# Substitutions in a nanobody against a GntR family regulator

The target was a GntR family transcriptional regulator from Verrucomicrobiaceae, possibly a single domain of the protein. The binder was a nanobody (VHH). All structures and binding outcomes described here were predicted by computer, not measured.

Target sequence: MLPFRFQILDGIPVSDQLVKAVQRAVLTGELAAGEKFPSVRVLAQELRISPTTAHKAVLELRDSGFLATRPGAGMVVVTPVGGSREQLVAQLIPACRDLLRQASLLGLTPDETLDAVRRALSEKP

Starting nanobody: QVQLVESGGGVVQAGGSLRLSCAASGSIDNIDEWAWYRQAPGNVRRLVAAIEIILEGINYEDSVRGRFTISRDNAENTVSLQMNSLKPEDTAIYYCNVWQLGPDGGTGGDSWGQGTQVTVSS

Residues are numbered sequentially along each chain, without an antibody numbering scheme. The site on the target combined helical residues, including Val40, Arg41, Pro51, His55, Val58 and Leu59, with a strand and loop region from Thr69 to Met75. All three of the nanobody's binding loops, CDR1 to CDR3, touched the target in the starting model, as did parts of its framework.

Each variant carried three nanobody substitutions and was compared with the running best, initially the starting design. An outcome therefore belonged to all three together.

## p.Glu33His, p.Asn97Ile and p.Thr107Leu

Computed binding went down sharply, and the variant could not be docked with confidence. Previously, Glu33 in CDR1 had formed a salt bridge with target Arg41, and Asn97 in CDR3 had hydrogen-bonded to the same arginine. Histidine lacks the negative charge and isoleucine has no polar side-chain group, so Arg41 probably lost two partners at once. Thr107 in CDR3 had only grazed target Pro51.

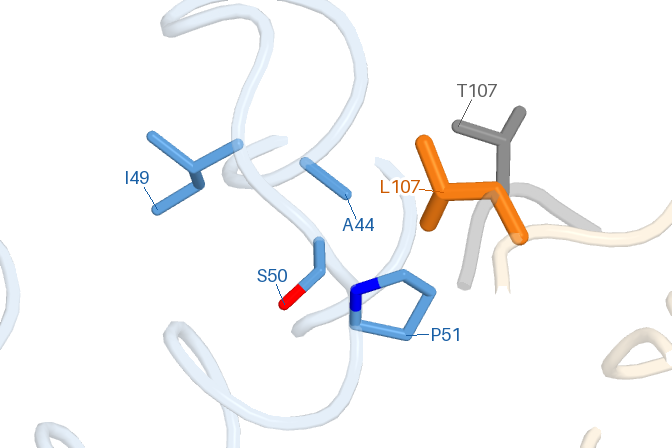
Close-up of p.Thr107Leu overlaid on the earlier pose near target Ser50 and Pro51, with the old side chain gray, the new one orange and target residues blue. Each close-up shows one of several predicted models, with close polar atoms joined by dashes; the discussion ignores those that don't recur across predictions.

## p.Asp32Thr, p.Asn59Thr and p.Gly106Pro

This variant was a much poorer predicted binder, with no reliable pose. Asp32 in CDR1 had hydrogen-bonded to target His55, Asn59 in CDR2 had rested against target Ala73, and Gly106 in CDR3 had brushed target Ser50 and Pro51. Branched threonines or a rigid proline may have fitted these loops badly. The starting design remained the running best.

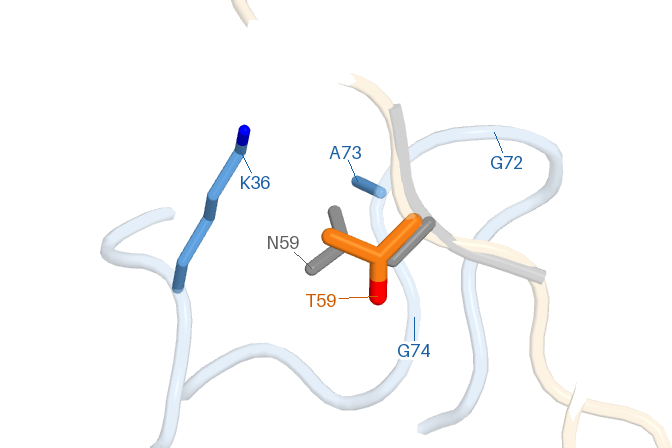
Close-up of p.Asn59Thr overlaid on the earlier pose, with target Lys36 and Gly72 to Gly74.

## p.Gly57Ala, p.Ile58His and p.Gly106Glu

Computed binding went up, and this variant became the running best. In CDR2, Ala57 packed against target Gly74, which Gly57 had scarcely reached, so the added methyl group may have filled a small gap. His58 kept the backbone hydrogen bonds to target Ala73 and Gly74, although the one to target Gly72 disappeared. Glu106, like the glycine before it, made only glancing contact.

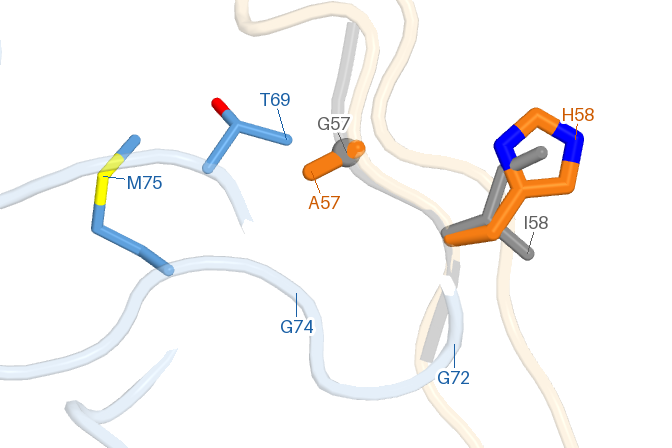
Close-up of p.Ile58His and p.Gly57Ala with target Thr69, Gly72, Gly74 and Met75.

## p.Leu55Tyr, p.Glu56His and p.His58Lys

These CDR2 substitutions were predicted to be very harmful and left the pose uncertain. Leu55 had nestled against target Val58, Leu59 and Met75, a hydrophobic patch that may not accommodate a long aromatic side chain with a polar tip. Glu56 had made little contact, and His58 had bonded through its backbone, which lysine could in principle also do.

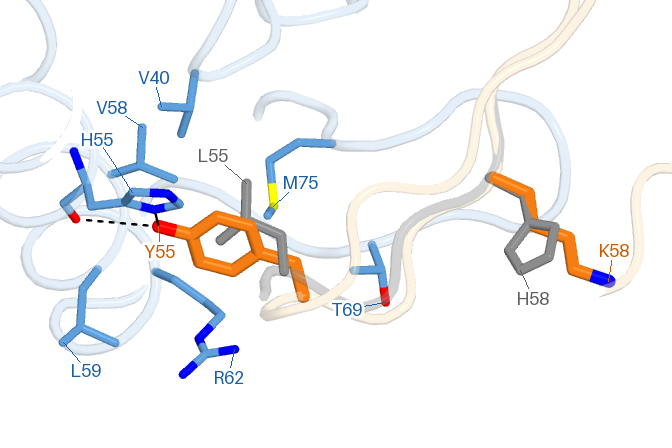
Close-up of p.Leu55Tyr and p.His58Lys with target residues including Val58, Leu59 and Met75.

## p.Glu52Ile, p.His58Ile and p.Asn97Trp

The variant ranked far worse, and no dependable pose emerged. Glu52 in CDR2 had lain against target Ser39 and hydrogen-bonded to the backbone of target Val40, a bond that an isoleucine side chain cannot make. Tryptophan replaced the small Asn97 partner of target Arg41 with a bulky ring. Ile58 was a less likely cause, since the starting design had docked with it.

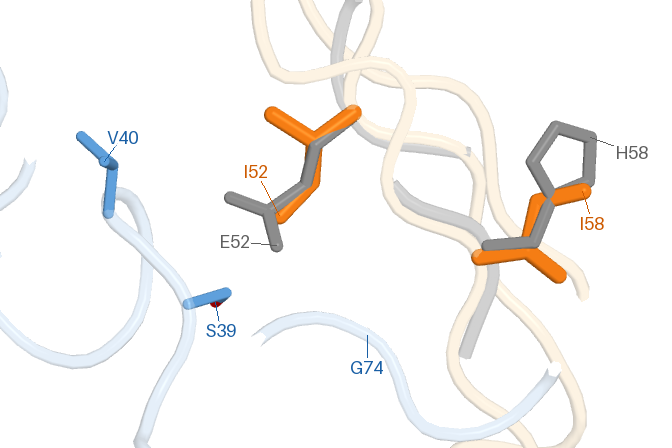
Close-up of p.Glu52Ile and p.His58Ile overlaid on the earlier pose, with target Ser39, Val40 and Gly74.

## p.Asp32Leu, p.Ile54Glu and p.Pro103Ala

This variant was predicted to bind more tightly and replaced the running best. Leu32 packed against target His55, where aspartate had made a hydrogen bond. In CDR2, Glu54 kept isoleucine's contact with target His55 and also reached target Leu59, while Leu55 gained contact with target Arg62. Broader packing along this helix may have outweighed the contacts lost at target Ala73 and Lys36. Position 103 in CDR3 had no steady contact before or after.

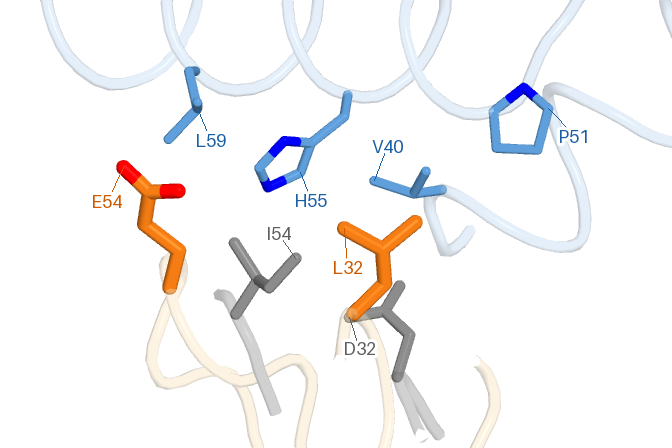
Close-up of p.Ile54Glu and p.Asp32Leu with target Val40, Pro51, His55 and Leu59.

## p.Glu33Ile, p.Leu55Ile and p.Leu101Phe

Predicted binding fell steeply, and the nanobody adopted a different pose. Position 33 gave up its salt bridge with target Arg41 and instead lay against target Pro51 and His55. In CDR3, Phe101 met target Arg41, whereas Leu101 had covered target Pro51. Ile55 held none of leucine's contacts. Hydrophobicity alone thus did not preserve the interface, although the rearrangement obscured each substitution's role.

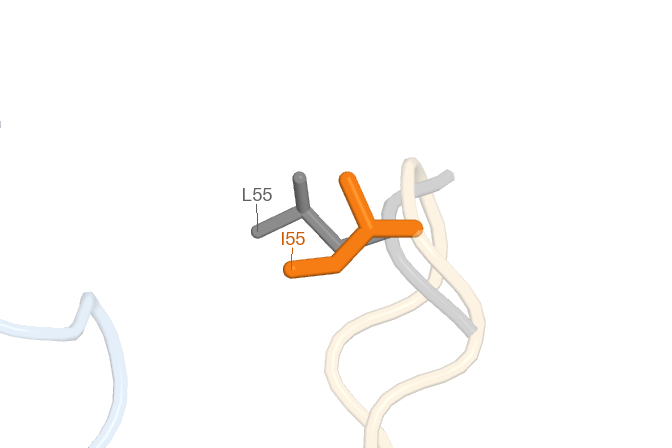
Close-up of p.Leu55Ile, with the earlier nanobody overlaid on the variant's pose.

## p.Trp34Met, p.His58Gln and p.Gly109Thr

The result was a better predicted binder, which was carried forward as the running best. Gln58 retained the backbone bond to target Gly74 and added a hydrogen bond to the backbone of target Gly72, which framework Arg65 stopped bonding. Glutamine's flexible amide plausibly suited this exposed backbone. Leu55 also gained a backbone hydrogen bond to target Thr69. Positions 34 (CDR1) and 109 (CDR3) had no lasting target contact in either design, so any contribution was presumably indirect.

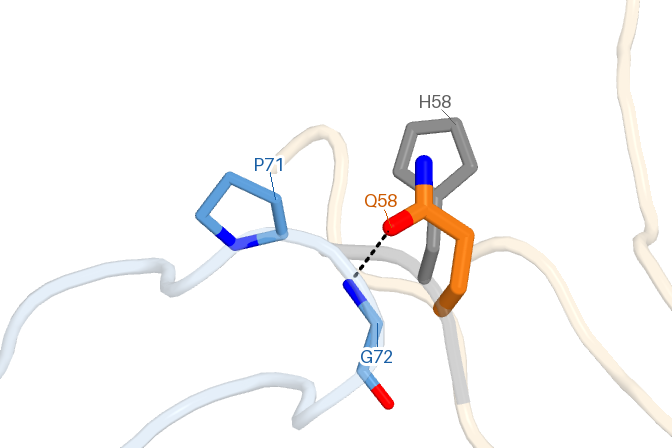
Close-up of p.His58Gln with target Pro71 and Gly72.

## p.Leu32Val, p.Leu101Asp and p.Gly108Val

This combination ranked much worse and gave no trustworthy pose. The shorter valine may have failed to reach target His55 as Leu32 had. Aspartate put a charge where Leu101 had met the nonpolar ring of target Pro51, and Val108 added bulk in CDR3 where glycine had skimmed that ring.

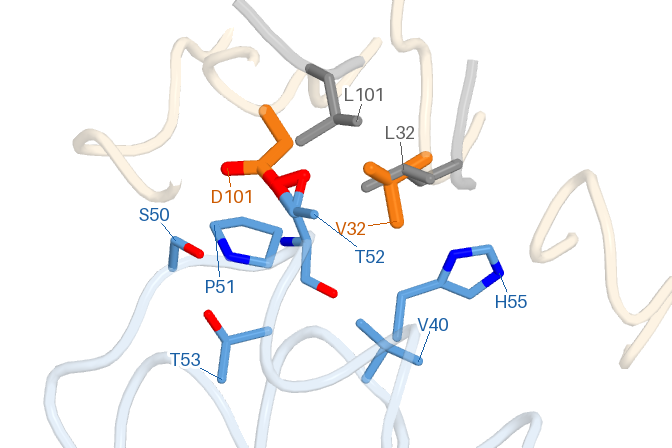
Close-up of p.Leu101Asp and p.Leu32Val with target residues including Pro51 and His55.

## p.Glu52Ile, p.Leu101Ser and p.Gly108Trp

Computed binding dropped heavily, with no well-supported pose. Isoleucine again removed the group through which Glu52 bonded to the target Val40 backbone. Beside target Pro51, serine offered less nonpolar surface than Leu101, while tryptophan may have crowded the space around position 108.

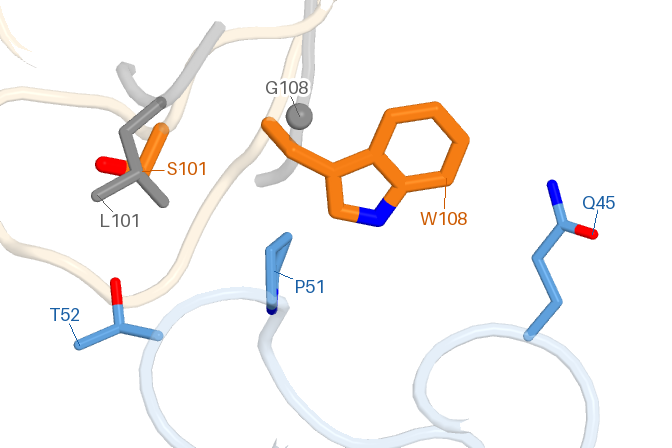
Close-up of p.Gly108Trp and p.Leu101Ser with target Gln45, Pro51 and Thr52.

## p.Leu55Gly, p.Asn59Gln and p.Gly105Val

The variant was predicted to bind far more weakly, and its pose shifted. Without a side chain, position 55 left the hydrophobic patch and made backbone bonds to target Gly72 and Gly74. Gln59 lost the hydrogen bond that Asn59 now made to target Lys36, and Val105 in CDR3 lost glycine's backbone bond to target Thr52. New salt bridges, from Glu52 to target Lys36 and Glu54 to target Arg62, evidently did not compensate.

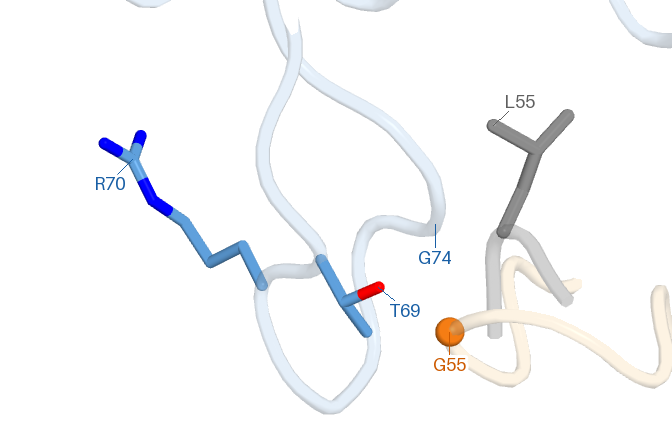
Close-up of p.Leu55Gly with target Thr69, Arg70 and Gly74, the earlier nanobody overlaid on the variant's pose.

## p.Leu55Ser, p.Asn59Ser and p.Leu101Arg

These substitutions were predicted to be strongly harmful, and docking was unreliable. Both leucines, one on the target's hydrophobic patch and one on target Pro51, gave way to polar residues, probably sacrificing two packing sites together. Ser59 may also have been too short to reach target Lys36.

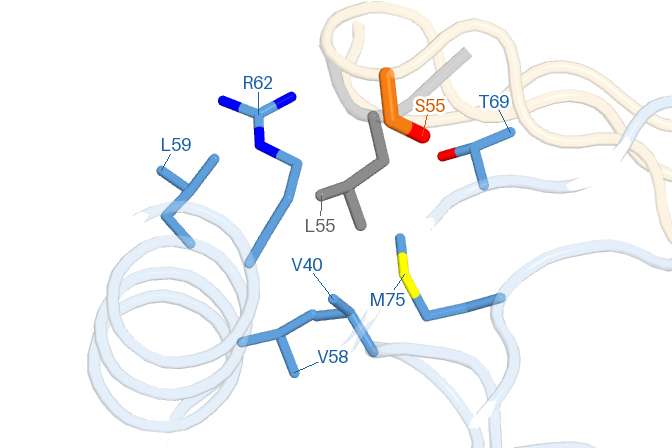
Close-up of p.Leu55Ser overlaid on the earlier pose, with target residues including Val58, Leu59 and Met75.

## p.Glu106Leu, p.Gly108Ser and p.Asp110Asn

This CDR3 variant was a far poorer predicted binder. Positions 106 and 108 kept their marginal contacts near target Pro51, but the Asp110 salt bridge to target Arg41 became a neutral hydrogen bond. The missing charge was a plausible cause, even though framework Tyr37 gained a hydrogen bond to that arginine. Gln58 also lost its bond to target Gly72.

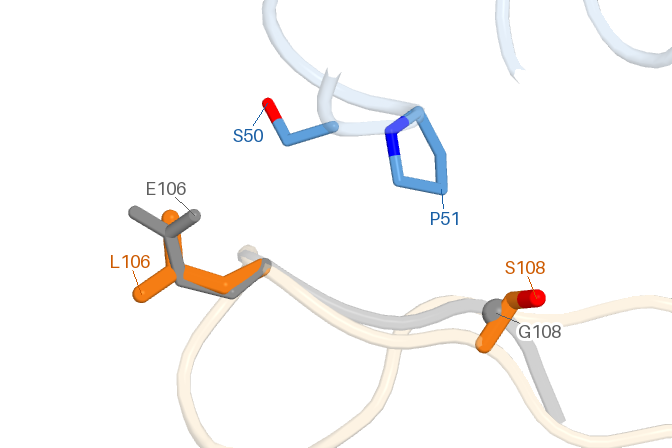
Close-up of p.Glu106Leu and p.Gly108Ser with target Ser50 and Pro51.

## p.Glu54Asp, p.Gln58Ile and p.Gly108Ala

Computed binding went down, though less steeply. The shorter Asp54 hydrogen-bonded to target His55 and Arg62 but no longer reached target Leu59. Ile58 lost glutamine's bond to target Gly72 and added a backbone bond to target Ala73, while Ala108 packed against target Pro51. Leu55 lost its contacts with target Thr69 and Met75, which may have offset these gains.

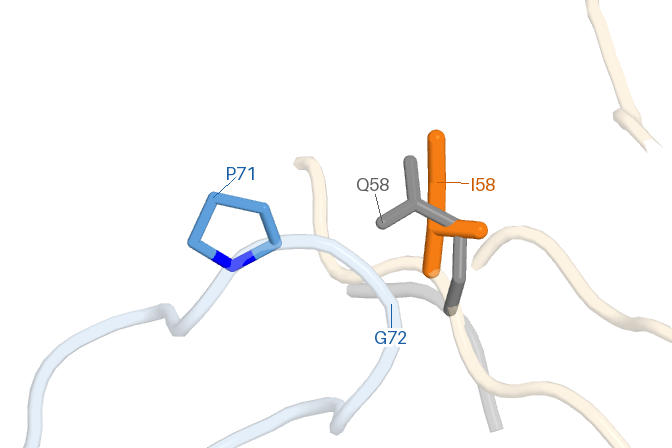
Close-up of p.Gln58Ile with target Pro71 and Gly72.

## p.Glu54Ile, p.Gln58Ile and p.Glu106Gly

Restoring these three starting residues ranked far worse than the running best. Ile54 still touched target His55 and Leu59, Ile58 made backbone bonds along target Gly72 to Gly74, and Gly106 stayed peripheral, so the local contacts did not explain the decline. Elsewhere, Leu55 lost target Arg62 and Thr69, and Gly105 lost target Thr52, suggesting that the loops had settled differently.

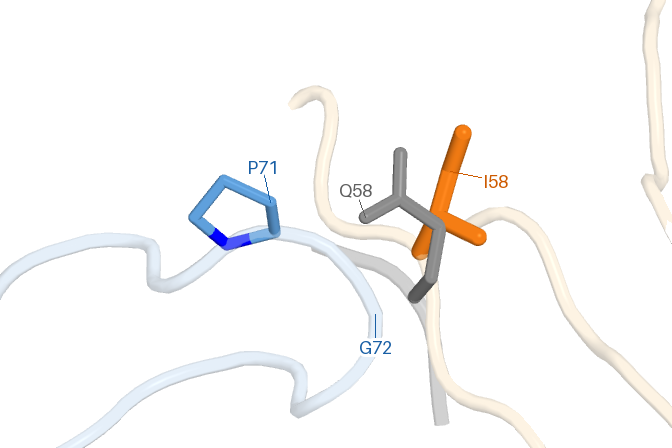
Close-up of p.Gln58Ile beside target Pro71 and Gly72.

## The final design

The best design overall came from the eighth variant. It combined p.Asp32Leu, p.Trp34Met, p.Ile54Glu, p.Gly57Ala, p.Ile58Gln, p.Pro103Ala, p.Gly106Glu and p.Gly109Thr. It ranked far better than the starting design, although its predicted interface was only moderately confident.

Final nanobody: QVQLVESGGGVVQAGGSLRLSCAASGSIDNILEMAWYRQAPGNVRRLVAAIEIELEAQNYEDSVRGRFTISRDNAENTVSLQMNSLKPEDTAIYYCNVWQLGADGETGTDSWGQGTQVTVSS

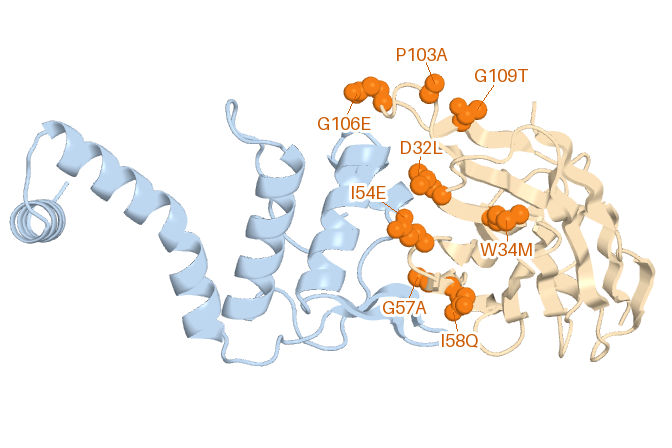
The final complex, with the target pale blue, the nanobody pale orange and side chains that differ from the start as orange spheres.

## What the predictions favored

No substitution was tested alone, so these preferences are inferences. Around target Arg41, the predictions favored acidic Glu33 and Asp110 together with small, polar Asn97. They favored Leu55 on the target's Val58, Leu59 and Met75 patch, and Leu101 on target Pro51. Every variant that replaced one of these five nanobody residues ranked far worse. Trp99, never varied, packed against target Val40, Arg41 and Pro51.

Around that core, the favored design placed Leu32 and Glu54 against target His55 and small Ala57 against target Gly74. Polar side chains supplied hydrogen bonds: Glu52 and Gln58 to the target backbone, and Asn59 to target Lys36. Gly105 bonded through its backbone to target Thr52.

The predictions argued against removing charge near target Arg41, changing the shape or polarity of Leu55 and Leu101, making position 52 hydrophobic, or adding bulk at positions 105 and 108.